# Nanobody mutations at a bacterial mRNA interferase surface

A phenylalanine in a loop is the only aromatic residue at this site on the target, a bacterial mRNA interferase. The rest of the site consists of loop and strand residues and an acidic stretch of helix.

Target sequence: MSRGIPARGDILELSLDPTRGHEIRGTRPVLVLSADAFNKASGLLLVAPITQGGAAARETGFSVTLMGSGTRTQGVVLCDQTRTIDARARTFKRVEKAPASLVEEALDAVRSILE

Starting nanobody: EVQLLESGGGEVQPGGSLRLSCAASGFTFRFYMMSWYRQAPGKQREWVSTIKPNGKTDYAESVKGRFTISRDNAKNTLYLQMSSLRAEDTAVYYCAKARYYTRRYTEEDYDYWGQGTLVTVKP

Modelled complex:
């Protein structure tokens, strides 16, 4: 069964390796942040990884908690660890769709990095 | 070392106004969601107001329309303008630095707190 291109707000599970330095690594959930039109046209996704716990992940202030959002996925969205990935070249599992309010908070956090 | 230093508390008559300040140091202030909390004698600490790095604000229902949270990122200072003060606003007010963005505003979401400044609204 062919997988469609993920949409903004989708939570996917995929490997983030290879990485360098302090980049978050391994197989984990990610939140798709890029707009549907961009995703379809380019085959690329801007994603933010999700991690559970870890004091280091919380030190930057650009994390958004999933607690209280109603998602099955738990943890915090690391909006300062965004990456572009090739959705056509990477293996991923679609997990769920995040609430719009959570997605907007994550976008606000990313915008704050770019100010 | 993160420090949050509140000032501006004092005694005021009902209907009066006060402006609280919180001088922040030891972290990049403009990157963090900041909040005010307060604790009345014998009560649990309660959330009052939050301001995000982009200036978006939120308020507890009990203070909406009377309190205004603001920040000056150039001065690393958080403010709370309080007006139309009532006896139930009597509390120690705390400045708090959030760990991450949240809408639930529970104490677990904050990693640093100031020592507090006392606001007393006379009967």
């Amino acid at each position: 069964m062919s997988r469609g291109i993920p949409a903004r707000g989708d939570i996917l599970e995929l490997s983030l390796d290879p990485t360098r330095g302090h980049e978050i690594r391994g197989t984990r959930p990610v939140l798709v942040l890029s707009a549907d039109a961009f995703n379809k046209a380019s085959g690329l996704l801007l994603v933010a990884p999700i991690t559970q716990g870890g004091a280091a992940a919380r030190e930057t202030g650009f994390s958004v908690t999933l607690m209280g959002s109603g998602t099955r996925t738990q943890g915090v969205v690391l909006c300062d660890q965004t990456r572009t990935i090739d959705a056509r070249a990477r293996t991923f599992k679609r997990v769920e769709k995040a609430p719009a309010s959570l997605v907007e908070e994550a976008l606000d956090a990313v915008r704050s990095i770019l100010e | 070392e993160v420090q949050l230093l509140e000032s501006g508390g004092g005694e005021v008559q009902p209907g009066g106004s006060l402006r609280l300040s919180c001088a922040a140091s030891g972290f990049t202030f403009r990157f963090y969601m900041m909040s005010w909390y307060r604790q009345a004698p014998g009560k649990q600490r309660e959330w009052v107001s939050t301001i995000k790095p982009n200036g978006k604000t939120d308020y507890a229902e009990s203070v909406k329309g009377r309190f205004t949270i603001s920040r000056d990122n150039a001065k690393n200072t958080l403010y709370l303008q309080m007006s139309s003060l009532r006896a139930e606003d009597t509390a120690v007010y705390y400045c708090a630095k959030a760990r991450y963005y949240t809408r639930r505003y529970t104490e677990e979401d904050y990693d640093y707190w100031g020592q507090g400044t006392l606001v007393t609204v006379k009967p």

Every structure and every verdict on binding here comes from computation, not measurement. Residues are numbered sequentially along each chain, not by an antibody scheme. Each mutant is made from and compared with the current lead, initially the starting nanobody, which has no reliably modelled position on the target.

## 1. Y32L+R103K+R104V

After Y32L+R103K+R104V, predicted affinity for the target is lower. The binder loses an aromatic ring in CDR1 and a positive charge in CDR3. Neither version docks convincingly, so contacts cannot explain the drop.

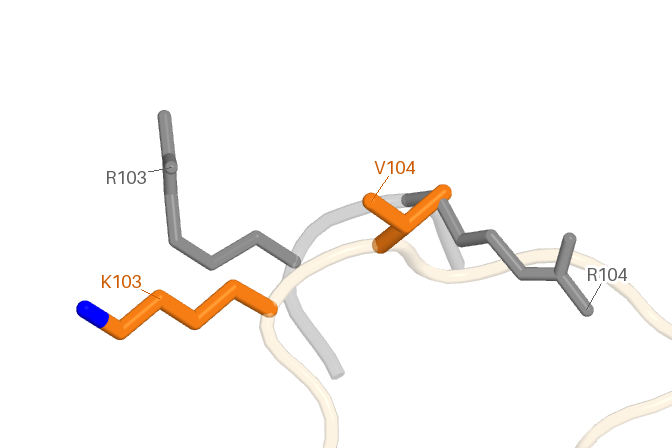
R103K and R104V, with the old binder overlaid on the new pose, old side chains gray and new ones orange; target residues, blue elsewhere, are too distant to draw. In every panel, a dashed line is a polar contact in that particular model; some don't hold up in repeat predictions, and the text doesn't count them.

## 2. Y101D+R103H

Think of Y101D+R103H as a downgrade to predicted binding. CDR3 trades a tyrosine for an acid and an arginine for a mostly neutral histidine. The binder's placement remains uncertain, leaving the cause open.

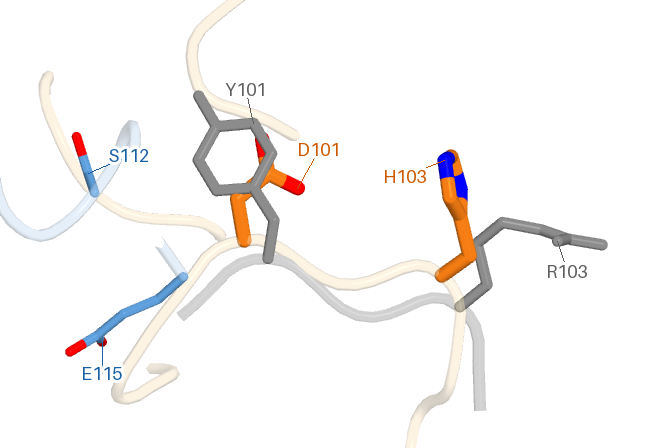
Y101D and R103H near target Ser112 and Glu115, with the old binder overlaid on the new pose.

## 3. R30K+R99P+R104E

Computed binding strength for R30K+R99P+R104E seems lower than for the current lead. The CDR1 mutation is conservative, while CDR3 takes a rigid proline and a charge reversal. There is still no dependable complex to interpret.

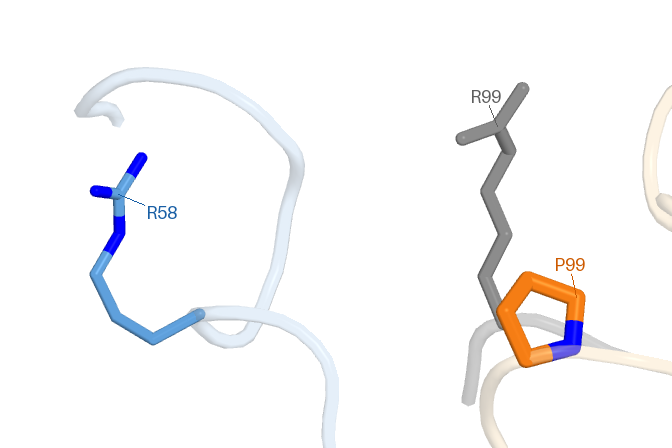
R99P near target Arg58.

## 4. R30S+Y32F+R99Q

After R30S+Y32F+R99Q, predicted affinity is far higher, and this mutant becomes the current lead. The binder now takes a defined position, with its Phe32 against target loop residues Thr60 and Gly61. Binder Gln99 grazes that glycine, and Ser30 makes no lasting contact.

Glycine leaves backbone exposed for a flat ring to cover. Shedding the tyrosine hydroxyl or the long, charged arginines may ease that approach, but the effects cannot be separated.

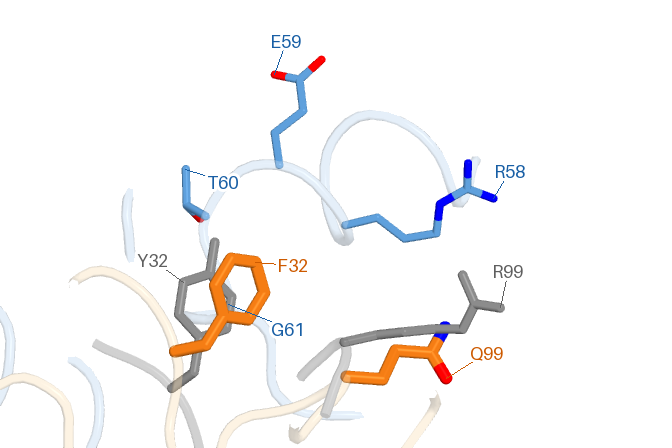
Y32F and R99Q beside target Arg58, Glu59, Thr60 and Gly61.

## 5. F32W+Y100F

Think of F32W+Y100F as roughly neutral for predicted binding, so the current lead stays. Binder Trp32 covers target Thr60 and Gly61 as phenylalanine does, and binder Phe100 keeps the tyrosine's packing against target strand residues Thr65 and Val76. The hydroxyl at position 100 therefore looks dispensable.

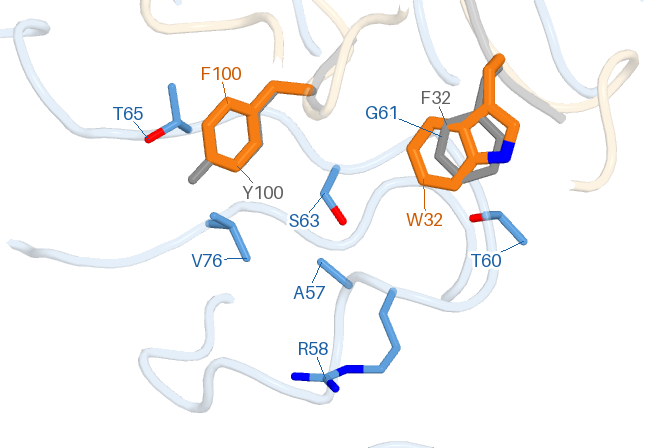
F32W and Y100F with target Thr60, Gly61, Thr65 and Val76.

## 6. N54S+Y100W

Modelled binding strength for N54S+Y100W seems level with the current lead, and neither mutation is kept. In CDR2, Ser54 trades packing against target Ser112 for a hydrogen bond to target Asp108. The larger binder Trp100 adds target Ser63 and Met67 to its contacts.

Binder Lys52 and Lys56 switch acidic partners, and binder Tyr101 loses its contact with target Phe62. Gains and losses may cancel.

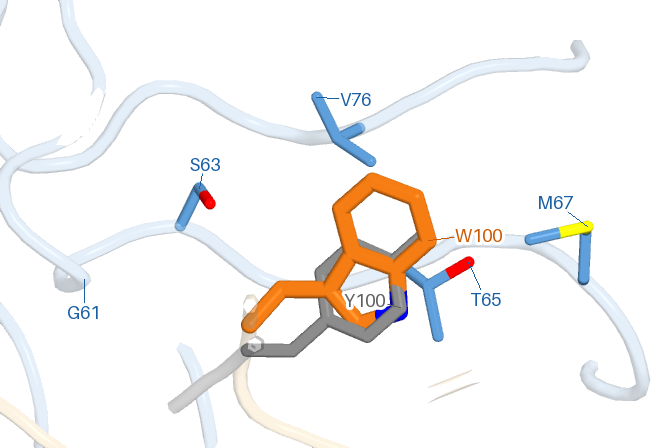
Y100W with target Ser63, Thr65, Met67 and Val76.

## 7. F31S+F32R+Y100Q

After F31S+F32R+Y100Q, expected affinity is far lower, and the binder no longer docks reliably. In the current lead, these rings cover target Thr60, Gly61, Thr65 and Val76. Polar replacements probably cannot supply the same broad nonpolar surface.

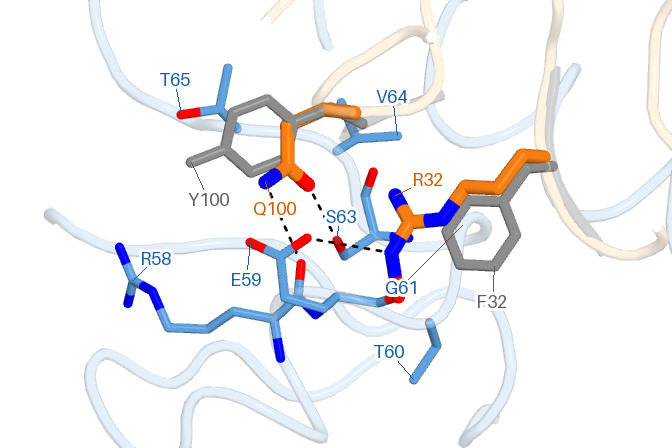
F32R and Y100Q along the target stretch from Arg58 to Thr65.

## 8. K52Y+Y101Q

Think of K52Y+Y101Q as a major downgrade to predicted binding, with no trustworthy placement left. In the current lead, Lys52 forms a salt bridge with target Asp108. Binder Tyr101 nestles among target Phe62, Asp108, Ala109 and Ser112, hydrogen-bonds to that aspartate, and pairs its backbone with target Ser63.

Losing a ring that links loop, strand and helix is a plausible cause, though this mutant does not isolate it.

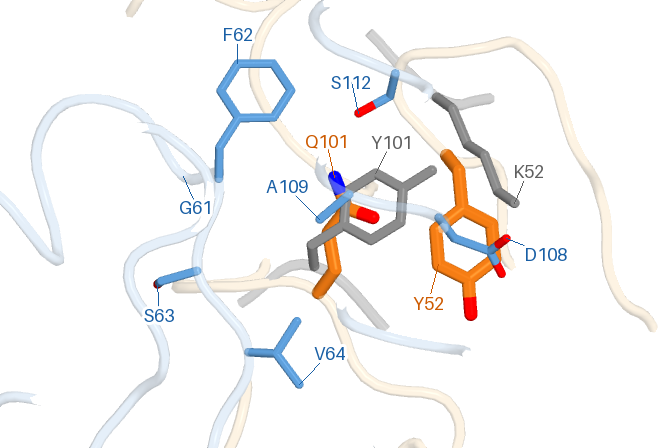
K52Y and Y101Q with target Phe62, Ser63, Asp108, Ala109 and Ser112.

## 9. F32W+D109H

Predicted binding strength for F32W+D109H seems higher than for the current lead, and both mutations carry forward. Binder Trp32 reaches target Glu59 as well as Thr60 and Gly61. Binder His109, like the aspartate, only brushes target Thr65, while binder Arg104 gains a salt bridge to target Glu105.

Since F32W is neutral alongside Y100F, removing a negative charge from a binder facing an acidic site may contribute.

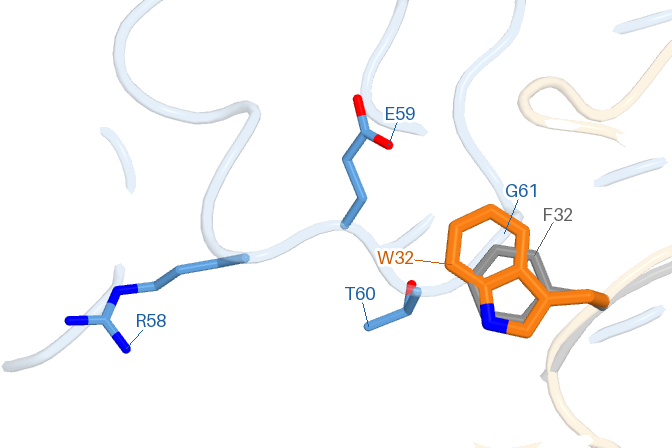
F32W beside target Arg58, Glu59, Thr60 and Gly61.

## 10. F31L+Y101L+H109Y

After F31L+Y101L+H109Y, computed affinity falls sharply. Binder Leu101 still touches target Phe62 and Ala109 but loses Asp108 and Ser112, and the salt bridge from binder Lys52 disappears. Binder Leu31 shifts from target Thr60 to Gly61 and Phe62, while binder Tyr109 engages target Thr65 and Met67.

These additions apparently fail to offset a shorter side chain at 101 that has no hydroxyl to offer the helix.

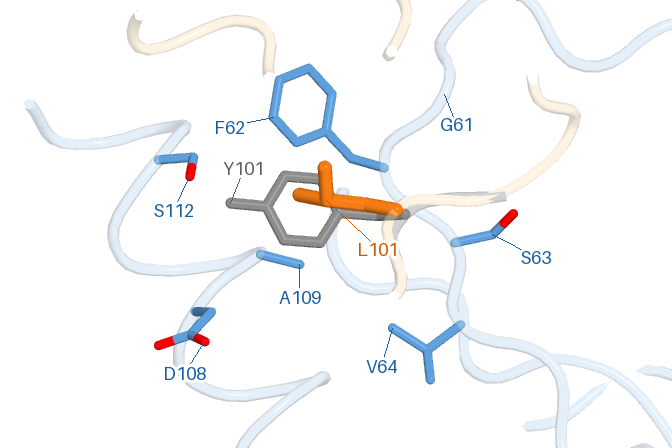
Y101L with target Gly61, Phe62, Ser63, Asp108 and Ala109.

## 11. P53K+N54R+R104E

Think of P53K+N54R+R104E as a severe setback for modelled binding, leaving the docking uncertain. Long cationic side chains replace the compact binder residues that fit against target Phe62 and Ser112. Binder Glu104 also puts an acid where arginine pairs with target Glu105. Crowding and repulsion could both contribute.

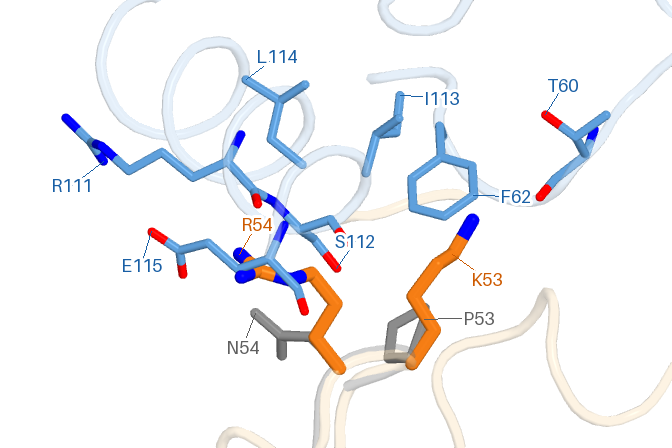
P53K and N54R overlaid on the earlier pose, near target Phe62, Ser112 and Glu115.

## 12. P53N+Y101D+R103Y

Predicted binding for P53N+Y101D+R103Y seems far weaker than for the current lead. Binder Asn53 still meets target Phe62, and binder Tyr103 adds contacts with target Asp108. Binder Asp101, however, retains only backbone pairing with target Ser63, and the CDR2 lysines lose their salt bridges. A short carboxylate probably suits the acidic helix poorly.

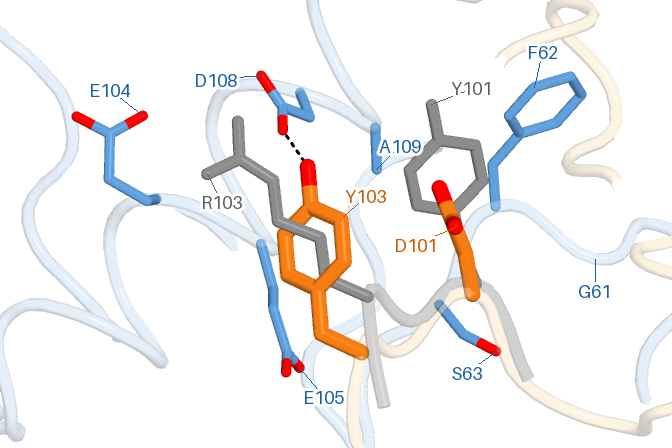
Y101D and R103Y with target Phe62, Ser63, Glu105 and Asp108.

## 13. P53A+Y100H+R103F

After P53A+Y100H+R103F, expected affinity is much lower. Binder Ala53 scarcely reaches target Phe62, and binder His100 loses target Val76. Binder Phe103 leaves target Glu105 for target Ser69, Ser101 and Leu102, while binder Tyr101 drops its bond to the side chain of target Asp108. Thinner packing and less positive charge near the helix may share the blame.

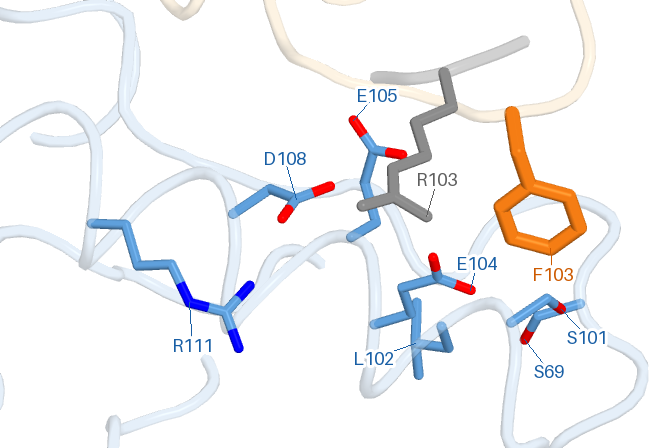
R103F with target Ser69, Ser101, Leu102 and Glu105.

## 14. W32Y+Y100P+E107A

Think of W32Y+Y100P+E107A as a large downgrade to computed binding, with no settled complex. Binder Glu107 has no persistent contact to lose, and position 32 returns to its starting tyrosine. Proline at 100 removes the ring covering target Thr65 and Val76 and may distort the backbone next to binder Tyr101.

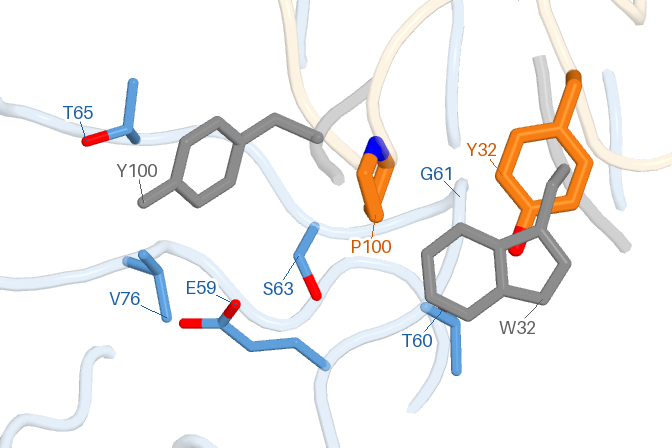
W32Y and Y100P with target Thr60, Gly61, Thr65 and Val76.

## 15. K52Y+Q99L+H109F

Modelled binding for K52Y+Q99L+H109F seems stronger than for the current lead, which this mutant replaces. Binder Phe109 rests against target Thr65, which histidine only skims. Neither Tyr52 nor Leu99 of the binder touches the target consistently.

Binder Lys56 leaves target Glu115 and takes over the salt bridge to target Asp108, whose side chain loses its bond with binder Tyr101. Binder Phe31 and Arg104 gain hydrogen bonds to the target backbone. Better packing and this rearrangement may both help, and the tolerance of K52Y here points to Y101Q as the likelier problem in mutant 8.

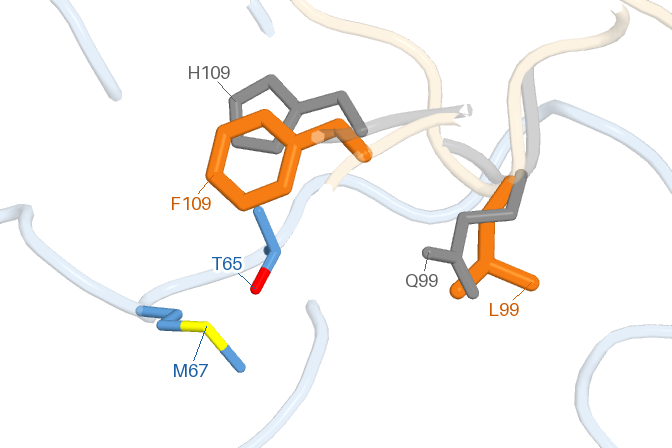
Q99L and H109F with target Thr65 and Met67.

## 16. F31L+W32T+Y101T

After F31L+W32T+Y101T, predicted affinity drops steeply and the binder's position becomes unclear. Smaller side chains replace the rings over target Thr60 and Gly61 and the ring between target Phe62 and the helix. Too little complementary surface probably remains.

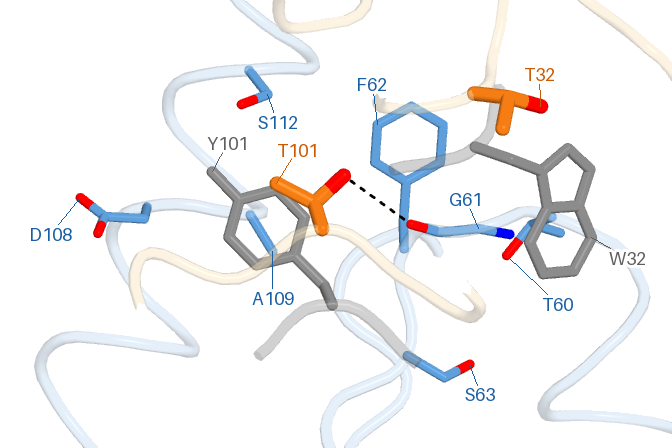
W32T and Y101T with target Thr60, Gly61, Phe62 and Asp108.

## 17. N54I+Y101M+F109L

Computed binding strength for N54I+Y101M+F109L seems far below that of the current lead. Binder Met101 keeps its backbone pairing and some helix packing, but loses target Phe62, Ser112 and the hydrogen bond to the Asp108 backbone. Binder Ile54 gives up a hydrogen bond to target Glu115, and binder Leu109 only grazes target Thr65 and Met67. Hydrophobicity alone appears unable to replace ring shape and polar bonds.

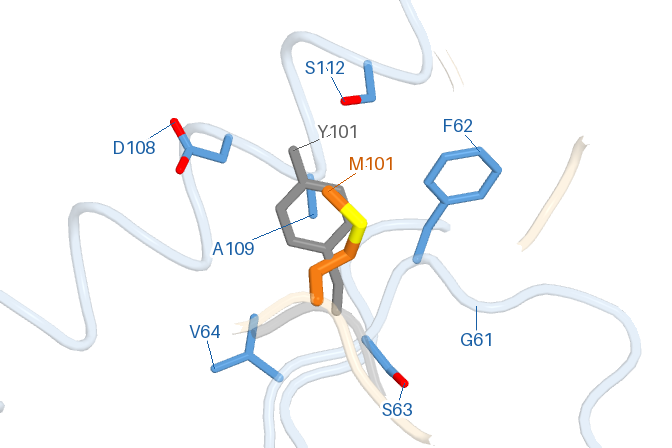
Y101M with target Phe62, Ser63, Asp108, Ala109 and Ser112.

## What the predictions favor

Mutant 15 is the best design overall, with far better predicted binding than the start and a moderately confident modelled interface. Relative to the start, it carries R30S+Y32W+K52Y+R99L+D109F.

Final sequence: EVQLLESGGGEVQPGGSLRLSCAASGFTFSFWMMSWYRQAPGKQREWVSTIYPNGKTDYAESVKGRFTISRDNAKNTLYLQMSSLRAEDTAVYYCAKALYYTRRYTEEFYDYWGQGTLVTVKP

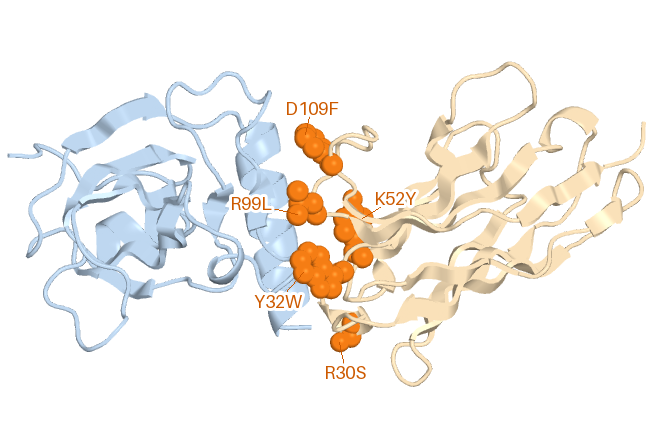
The final complex, with the target pale blue, the binder pale orange and side chains that differ from the start as orange spheres.

The predictions favor tyrosine at binder position 101, where it spans target Phe62 and the helix while pairing its backbone with target Ser63. Every mutant replacing it fares worse, although each carries other mutations too. Around it, they favor largely nonpolar rings: binder Phe31 and Phe32 or Trp32 on the target's Thr60–Gly61 loop, and tyrosine, phenylalanine or tryptophan at 100 over target Thr65 and Val76. In the best design, binder Phe109 extends this packing.

They also favor keeping the binder's compact Pro53 and Asn54, with Lys56 and Arg103 facing the acidic helix and Arg104 bonding to target backbone. The mutations to avoid, judging from these combinations, swap the central rings for small, flexible or polar side chains, put proline at 99 or 100, or place an acid at binder position 101 or 104.